The target is ribonuclease VapC from Emticicia, possibly a single domain of it.

Target sequence: MVLLDTNVIIGYIRKDVSCPPERFISIITVGELKAFSIKSKWGAEKRLRLNKYLQTLQVLDIDEKISDIYAEIDAFSQGLHPEKKLTISSRNMGKNDLWIAATAYFFDIPLQTTDNDFDHLTEFGLKLDKASL

Starting nanobody, numbered sequentially along the chain: DVQLVESGGGLVQPGGSLRLSCAASESAFKGHAMAWYRQGPGEQRELVAVISSYDGTIYADSVKGRFTISRDNAKNMVYLLMSNLRPEDTAVYYCNRVNATPWGQGTQVTVSS

Predicted complex (target, then binder):
Amino acid sequence: MVLLDTNVIIGYIRKDVSCPPERFISIITVGELKAFSIKSKWGAEKRLRLNKYLQTLQVLDIDEKISDIYAEIDAFSQGLHPEKKLTISSRNMGKNDLWIAATAYFFDIPLQTTDNDFDHLTEFGLKLDKASL
Amino acid sequence: DVQLVESGGGLVQPGGSLRLSCAASESAFKGHAMAWYRQGPGEQRELVAVISSYDGTIYADSVKGRFTISRDNAKNMVYLLMSNLRPEDTAVYYCNRVNATPWGQGTQVTVSS
């Protein structure tokens, strides 16, 4: 089981390949994919592929418990957490990335990403899957 | 060593209910997401439900609204309350940590009129 970030899904759509079973996405990623398809002016073929993936992938919603984790991750990432100390340079994460990381952490599933923006969160206890697409 | 013992399976009529139990060692349970899987006759094993150490829950679409996963952290127990059972729910049910092997013996659930 893994939570897929937005770039991983875009990779699947561009390659027109099947997504493996037991793959999840955040509701935040759903919004990002829909916005990306509009802004990139995707044609009917890519929109059909997007709709197919959205029907087959299980979407994980956000709630108040995930917002608590969002706050913990943001404070940790900026080096401002009173109890959990970041040992590398602090960073100001993007808001959507904070929600995606908090969702993966809350459900105790690895986040699959090609992005380095989550790497410091292994010190927080986030599981990462950096396997290539 | 990791110990996971499934129980509570049986024969039940369609529309009936069962409660599955998973007894885990502390090392198998504490700090881990726990899941129920099932394997029907001639089928691949599929995810049924997950419960994280933060009580976050995930359900397969085929069981949403009918099954409830829960955990008792004090007893190192995971439960699956199955309601409104259907013949297609017939399977061996397995408990495990998420993304872990090996598998236990499982518990058989048979839904038959």

All structures and outcomes here are computed predictions, and no binding has been measured.

## Step 1: Positions 52 and 56

Problem: What happens when the nanobody takes S52M and G56M in CDR2?

Solution: Predicted binding is sharply reduced, and the starting design remains the incumbent. The binder's S52 hydrogen-bonds to the backbone of target F106, while its G56 just grazes target F106 and F107. The variant cannot be placed reliably. Methionine may crowd either site.

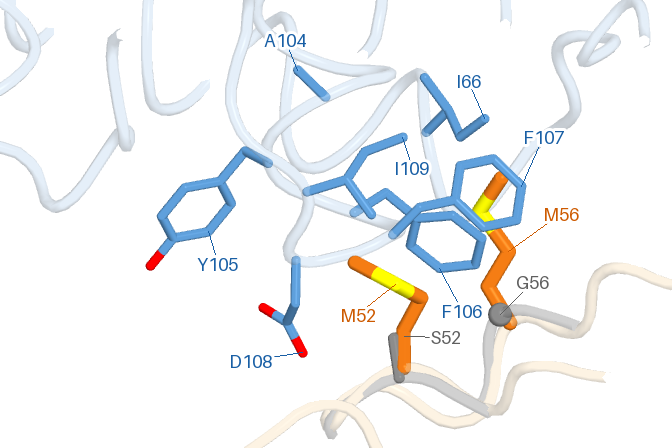
S52M and G56M, overlaid on the earlier pose near target F106, F107 and D108, with old side chains gray, new ones orange and target residues blue. Dashes in these pictures mark polar contacts in a single prediction; the description keeps to bonds found in a majority of the models.

## Step 2: Positions 54 and 58

Problem: How do Y54I and I58L fare together?

Solution: By the model, the variant is less likely to bind, so neither is kept. Binder position 54 still rests against target Y105 and F106, but isoleucine cannot form tyrosine's hydrogen bond to Y105. Leucine keeps position 58's contacts with target F24, L60 and F107. Binder S53 also loses its bonds to target D108, so lost polar contacts may be responsible.

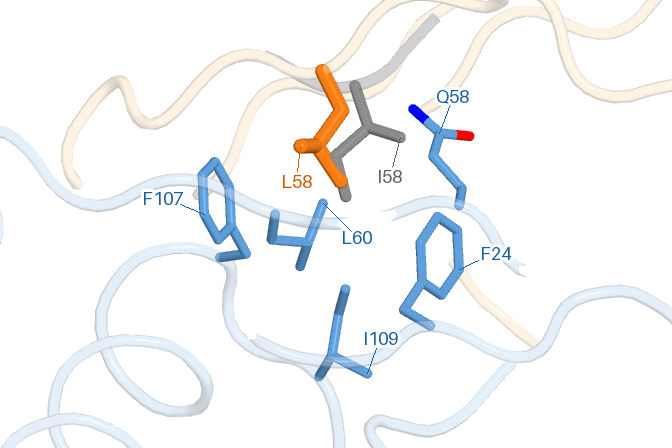
I58L beside target F24, L60 and F107.

## Step 3: Positions 52 and 99

Problem: What comes of the aromatic substitutions S52Y and N99F?

Solution: Predicted binding drops steeply, and the incumbent stays. The binder's S52 and CDR3 residue N99 hydrogen-bond to the target backbone at F106 and M1, respectively. Large rings may not fit there, but no dependable pose emerges to show which matters.

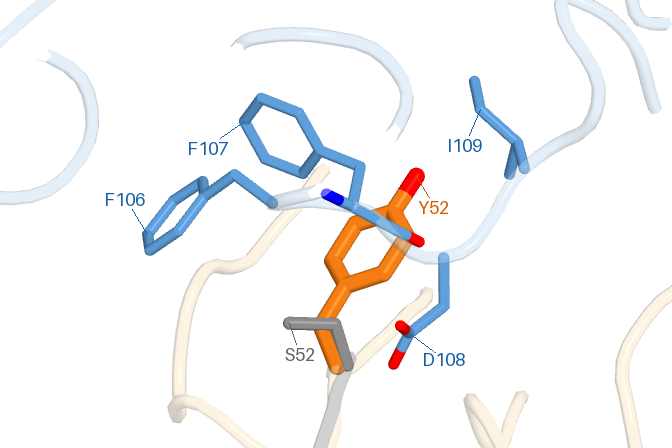
S52Y overlaid on the earlier pose, near target F106, F107 and D108.

## Step 4: Position 50

Problem: What does V50T do on its own?

Solution: Predicted binding is essentially unchanged, and valine stays. Threonine has a similar shape and likewise lies against target M1. Its hydroxyl finds no target partner, while a hydrogen bond from the backbone of binder A33 to target D108 replaces those from binder S53.

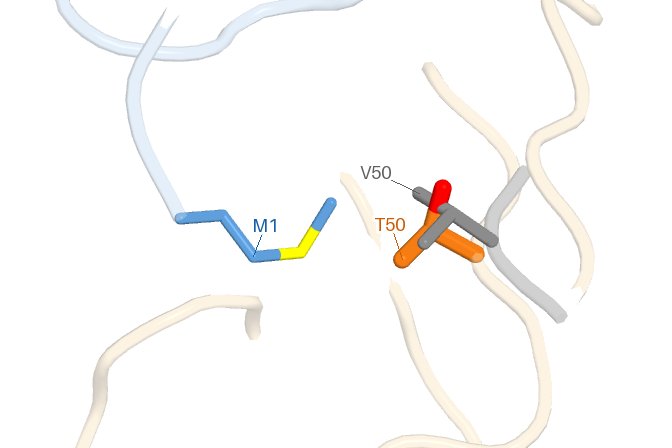
V50T next to target M1.

## Step 5: Positions 54 and 58 again

Problem: What if I58L is paired with Y54G?

Solution: The model makes this variant much less likely to bind, and it is dropped. No trustworthy pose is found. Glycine removes the binder side chain that covers target Y105 and F106. Since I58L also appears in step 2's milder decline, that loss is the likelier cause.

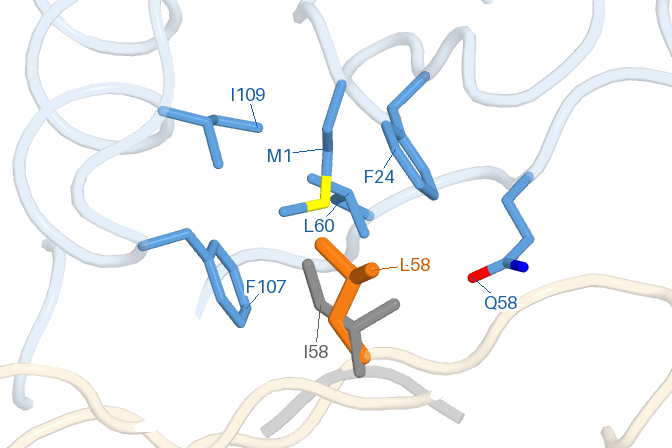
I58L among target M1, F24, L60 and F107.

## Step 6: Positions 33 and 53

Problem: How does the binder respond to A33S in CDR1 with S53A?

Solution: Predicted binding stays about level, and the incumbent is retained. Binder position 33 trades contact with target D108 for a hydrogen bond to the target's F107 backbone. Binder A53 gives up serine's bonds to target D108, which seem either dispensable or compensated.

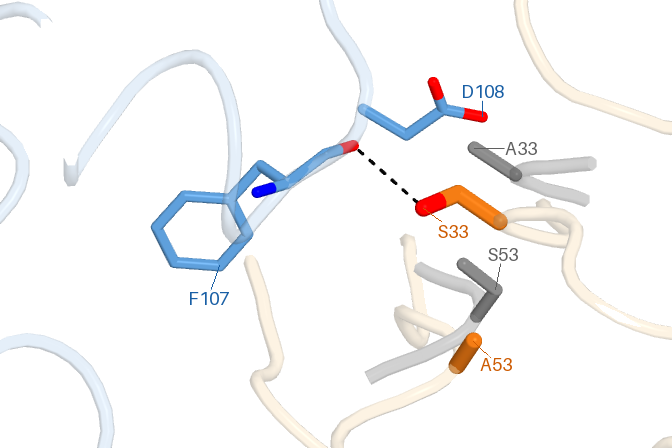
A33S and S53A near target F107 and D108.

## Step 7: Positions 53 and 56

Problem: What follows from S53T with G56R?

Solution: Predicted binding is greatly reduced, so both are discarded. Threonine preserves the hydroxyl that binder S53 offers target D108, while arginine adds bulk and charge beside target F106 and F107. Arginine seems the more disruptive, though without a reliable pose this is uncertain.

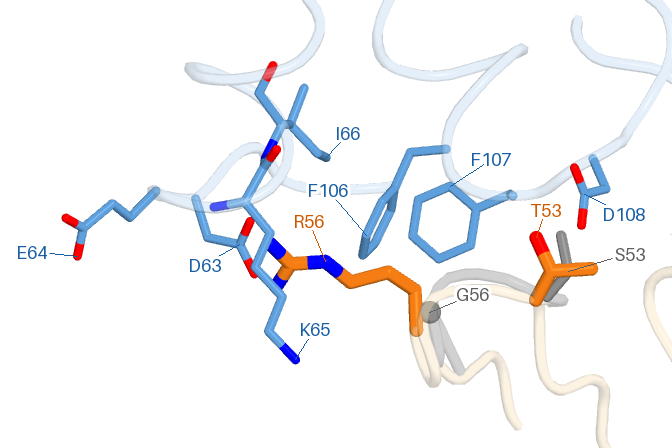
G56R and S53T overlaid on the earlier pose, near target K65, F106, F107 and D108.

## Step 8: Positions 56 and 98

Problem: What is the effect of G56I and V98I?

Solution: The variant is far less likely to bind, by the model, and is set aside. It has no convincing pose. Binder V98, which touches target M1, grows by only one carbon, so suspicion falls more on replacing glycine with a branched side chain.

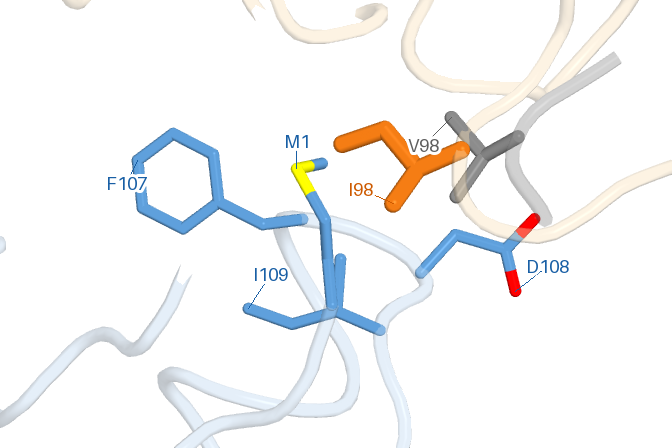
V98I near target M1, F107 and D108.

## Step 9: Positions 50 and 54

Problem: How do the positive charges of V50K and Y54R affect the design?

Solution: Predicted binding is improved, making this the incumbent. Binder K50 keeps valine's contact with target M1 and adds hydrogen bonds to the target backbone at F107 and D108. Binder R54 still lies against target Y105 and F106, bonds to the Y105 backbone, and forms a salt bridge with target D108. Long side chains with charged tips plausibly suit this mix of hydrophobic surface and oxygen atoms, though their separate contributions are unknown.

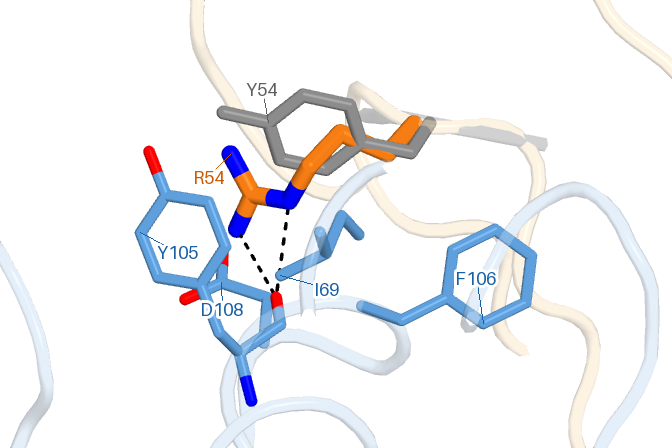
Y54R beside target Y105, F106 and D108.

## Step 10: Positions 56 and 57

Problem: What do G56A and T57P bring?

Solution: Predicted binding falls heavily, and neither is carried forward. The binder's G56 and T57 only brush the target around F107, yet the variant has no credible pose. The loop may need glycine's backbone freedom, or proline may distort it.

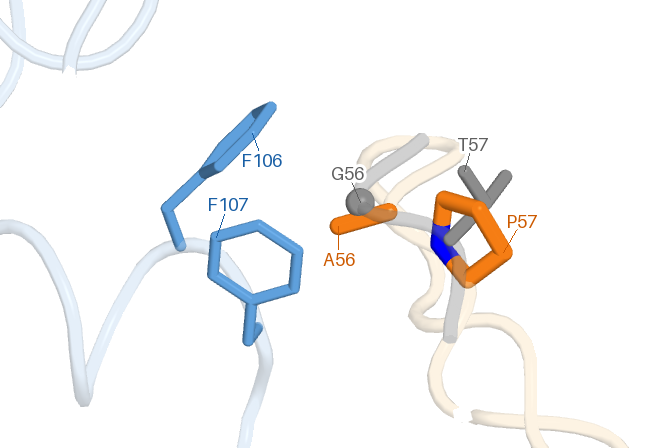
G56A and T57P near target F106 and F107.

## Step 11: Position 58

Problem: What does I58L do alone, with K50 and R54 in place?

Solution: The design is more likely to bind, by the model, and becomes the incumbent. Isoleucine touches target M1, F24 and F107, while leucine also reaches target L60 and I109. Its different branching appears to fit this hydrophobic patch better. The backbones of binder Y59 and D61 also gain hydrogen bonds to target Q58 and E22, respectively, although binder K50 loses its bond to target F107.

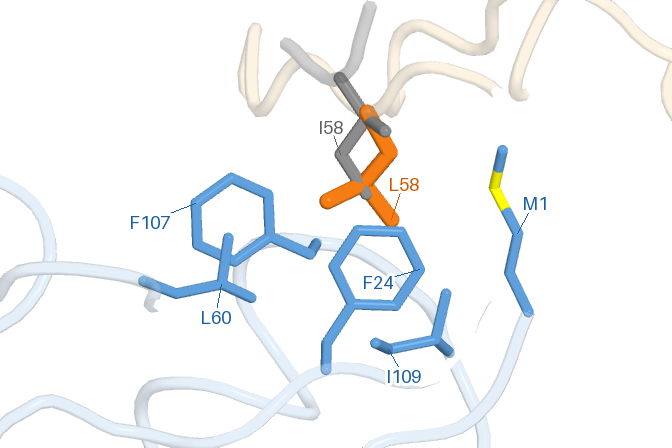
I58L among target M1, F24, L60, F107 and I109.

## Step 12: Positions 50 and 55

Problem: What happens when K50V is combined with D55G?

Solution: Predicted binding is reduced, and the incumbent holds. Valine at binder position 50 touches target M1 but loses lysine's contact and backbone hydrogen bond with target D108. Binder L58 also slips from target M1 and I109. This suggests lysine is useful, although removing binder D55, near target K65, may contribute.

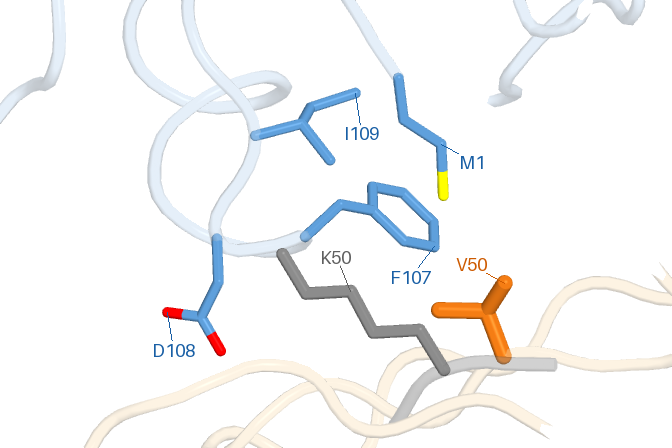
K50V near target M1, F107 and D108.

## Step 13: Positions 53 and 59

Problem: Where do S53A and Y59V leave the design?

Solution: Predicted binding is improved, and both join the incumbent. Binder position 53 has no persistent target contact before or after. Binder position 59 bonds to target Q58 through its backbone, as either residue can. Binder D61 gains contact with target E22, but the contacts do not clearly explain the gain.

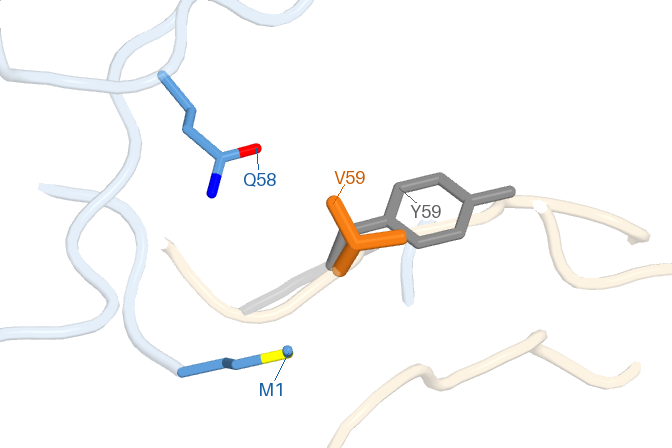
Y59V near target M1 and Q58.

## Step 14: Positions 57 and 58

Problem: How do the larger side chains of T57M and L58W fare?

Solution: By the model, binding is much less likely, so both are rejected. Binder position 57 remains peripheral. Tryptophan at 58 keeps target F24 and bonds to target Q58, but abandons target M1, L60, F107 and I109, suggesting it is too bulky for the patch. Binder V59's bond to target Q58 and a salt bridge from binder D55 to target K65 also disappear.

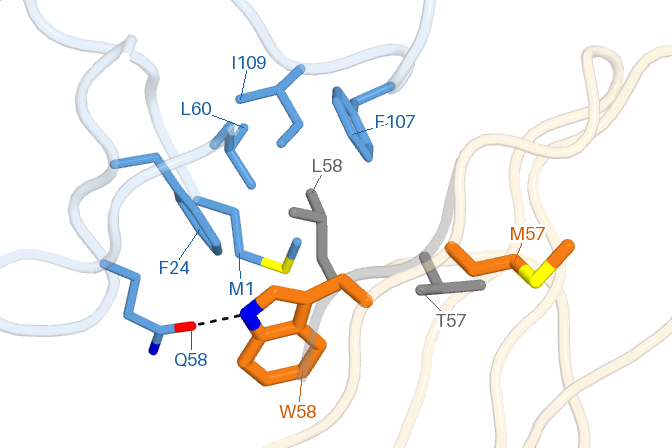
L58W and T57M near target F24, Q58, L60 and F107.

## Step 15: Positions 54 and 59

Problem: What results from R54L with V59H?

Solution: Predicted binding is reduced, leaving the incumbent in place. Binder L54 still covers target Y105 and F106 but lacks arginine's hydrogen bond to the Y105 backbone. Binder H59 retains the backbone bond to target Q58. The missing polar tip is a plausible cause, though histidine cannot be excluded.

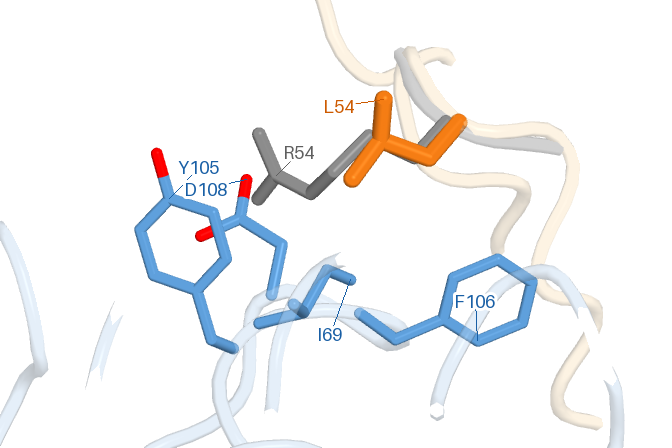
R54L beside target Y105, F106 and D108.

## What the predictions favor

The best design comes from step 13 and carries V50K, S53A, Y54R, I58L and Y59V. It has a confidently modelled interface and is predicted to be far more likely to bind than the start.

Final sequence: DVQLVESGGGLVQPGGSLRLSCAASESAFKGHAMAWYRQGPGEQRELVAKISARDGTLVADSVKGRFTISRDNAKNMVYLLMSNLRPEDTAVYYCNRVNATPWGQGTQVTVSS

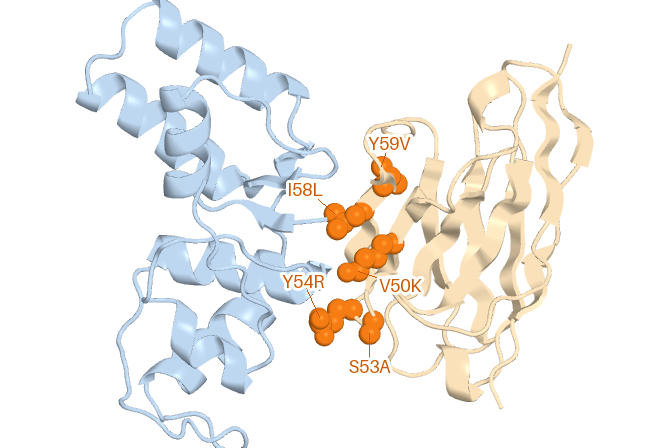
The final complex, with the target pale blue, the binder pale orange and side chains that differ from the start as orange spheres.

CDR2 carries most of the interface. The predictions favor leucine at binder position 58, against target M1, F24, L60, F107 and I109, the only gain isolated by a single substitution. They also favor long side chains with hydrogen-bonding tips at binder positions 50 and 54: lysine reaching past target M1 to D108, and arginine lying along target Y105 and F106.

Small binder S52 bonds to the target's F106 backbone, and binder D55 pairs with target K65. Binder V59 and framework D61 hold target Q58 and E22, while binder position 53 can do without its hydroxyl.

The predictions discourage bulk at binder position 52, any replacement of G56, glycine or purely hydrophobic side chains at 54, and tryptophan at 58. Each warning rests on paired substitutions, so individual blame remains an inference.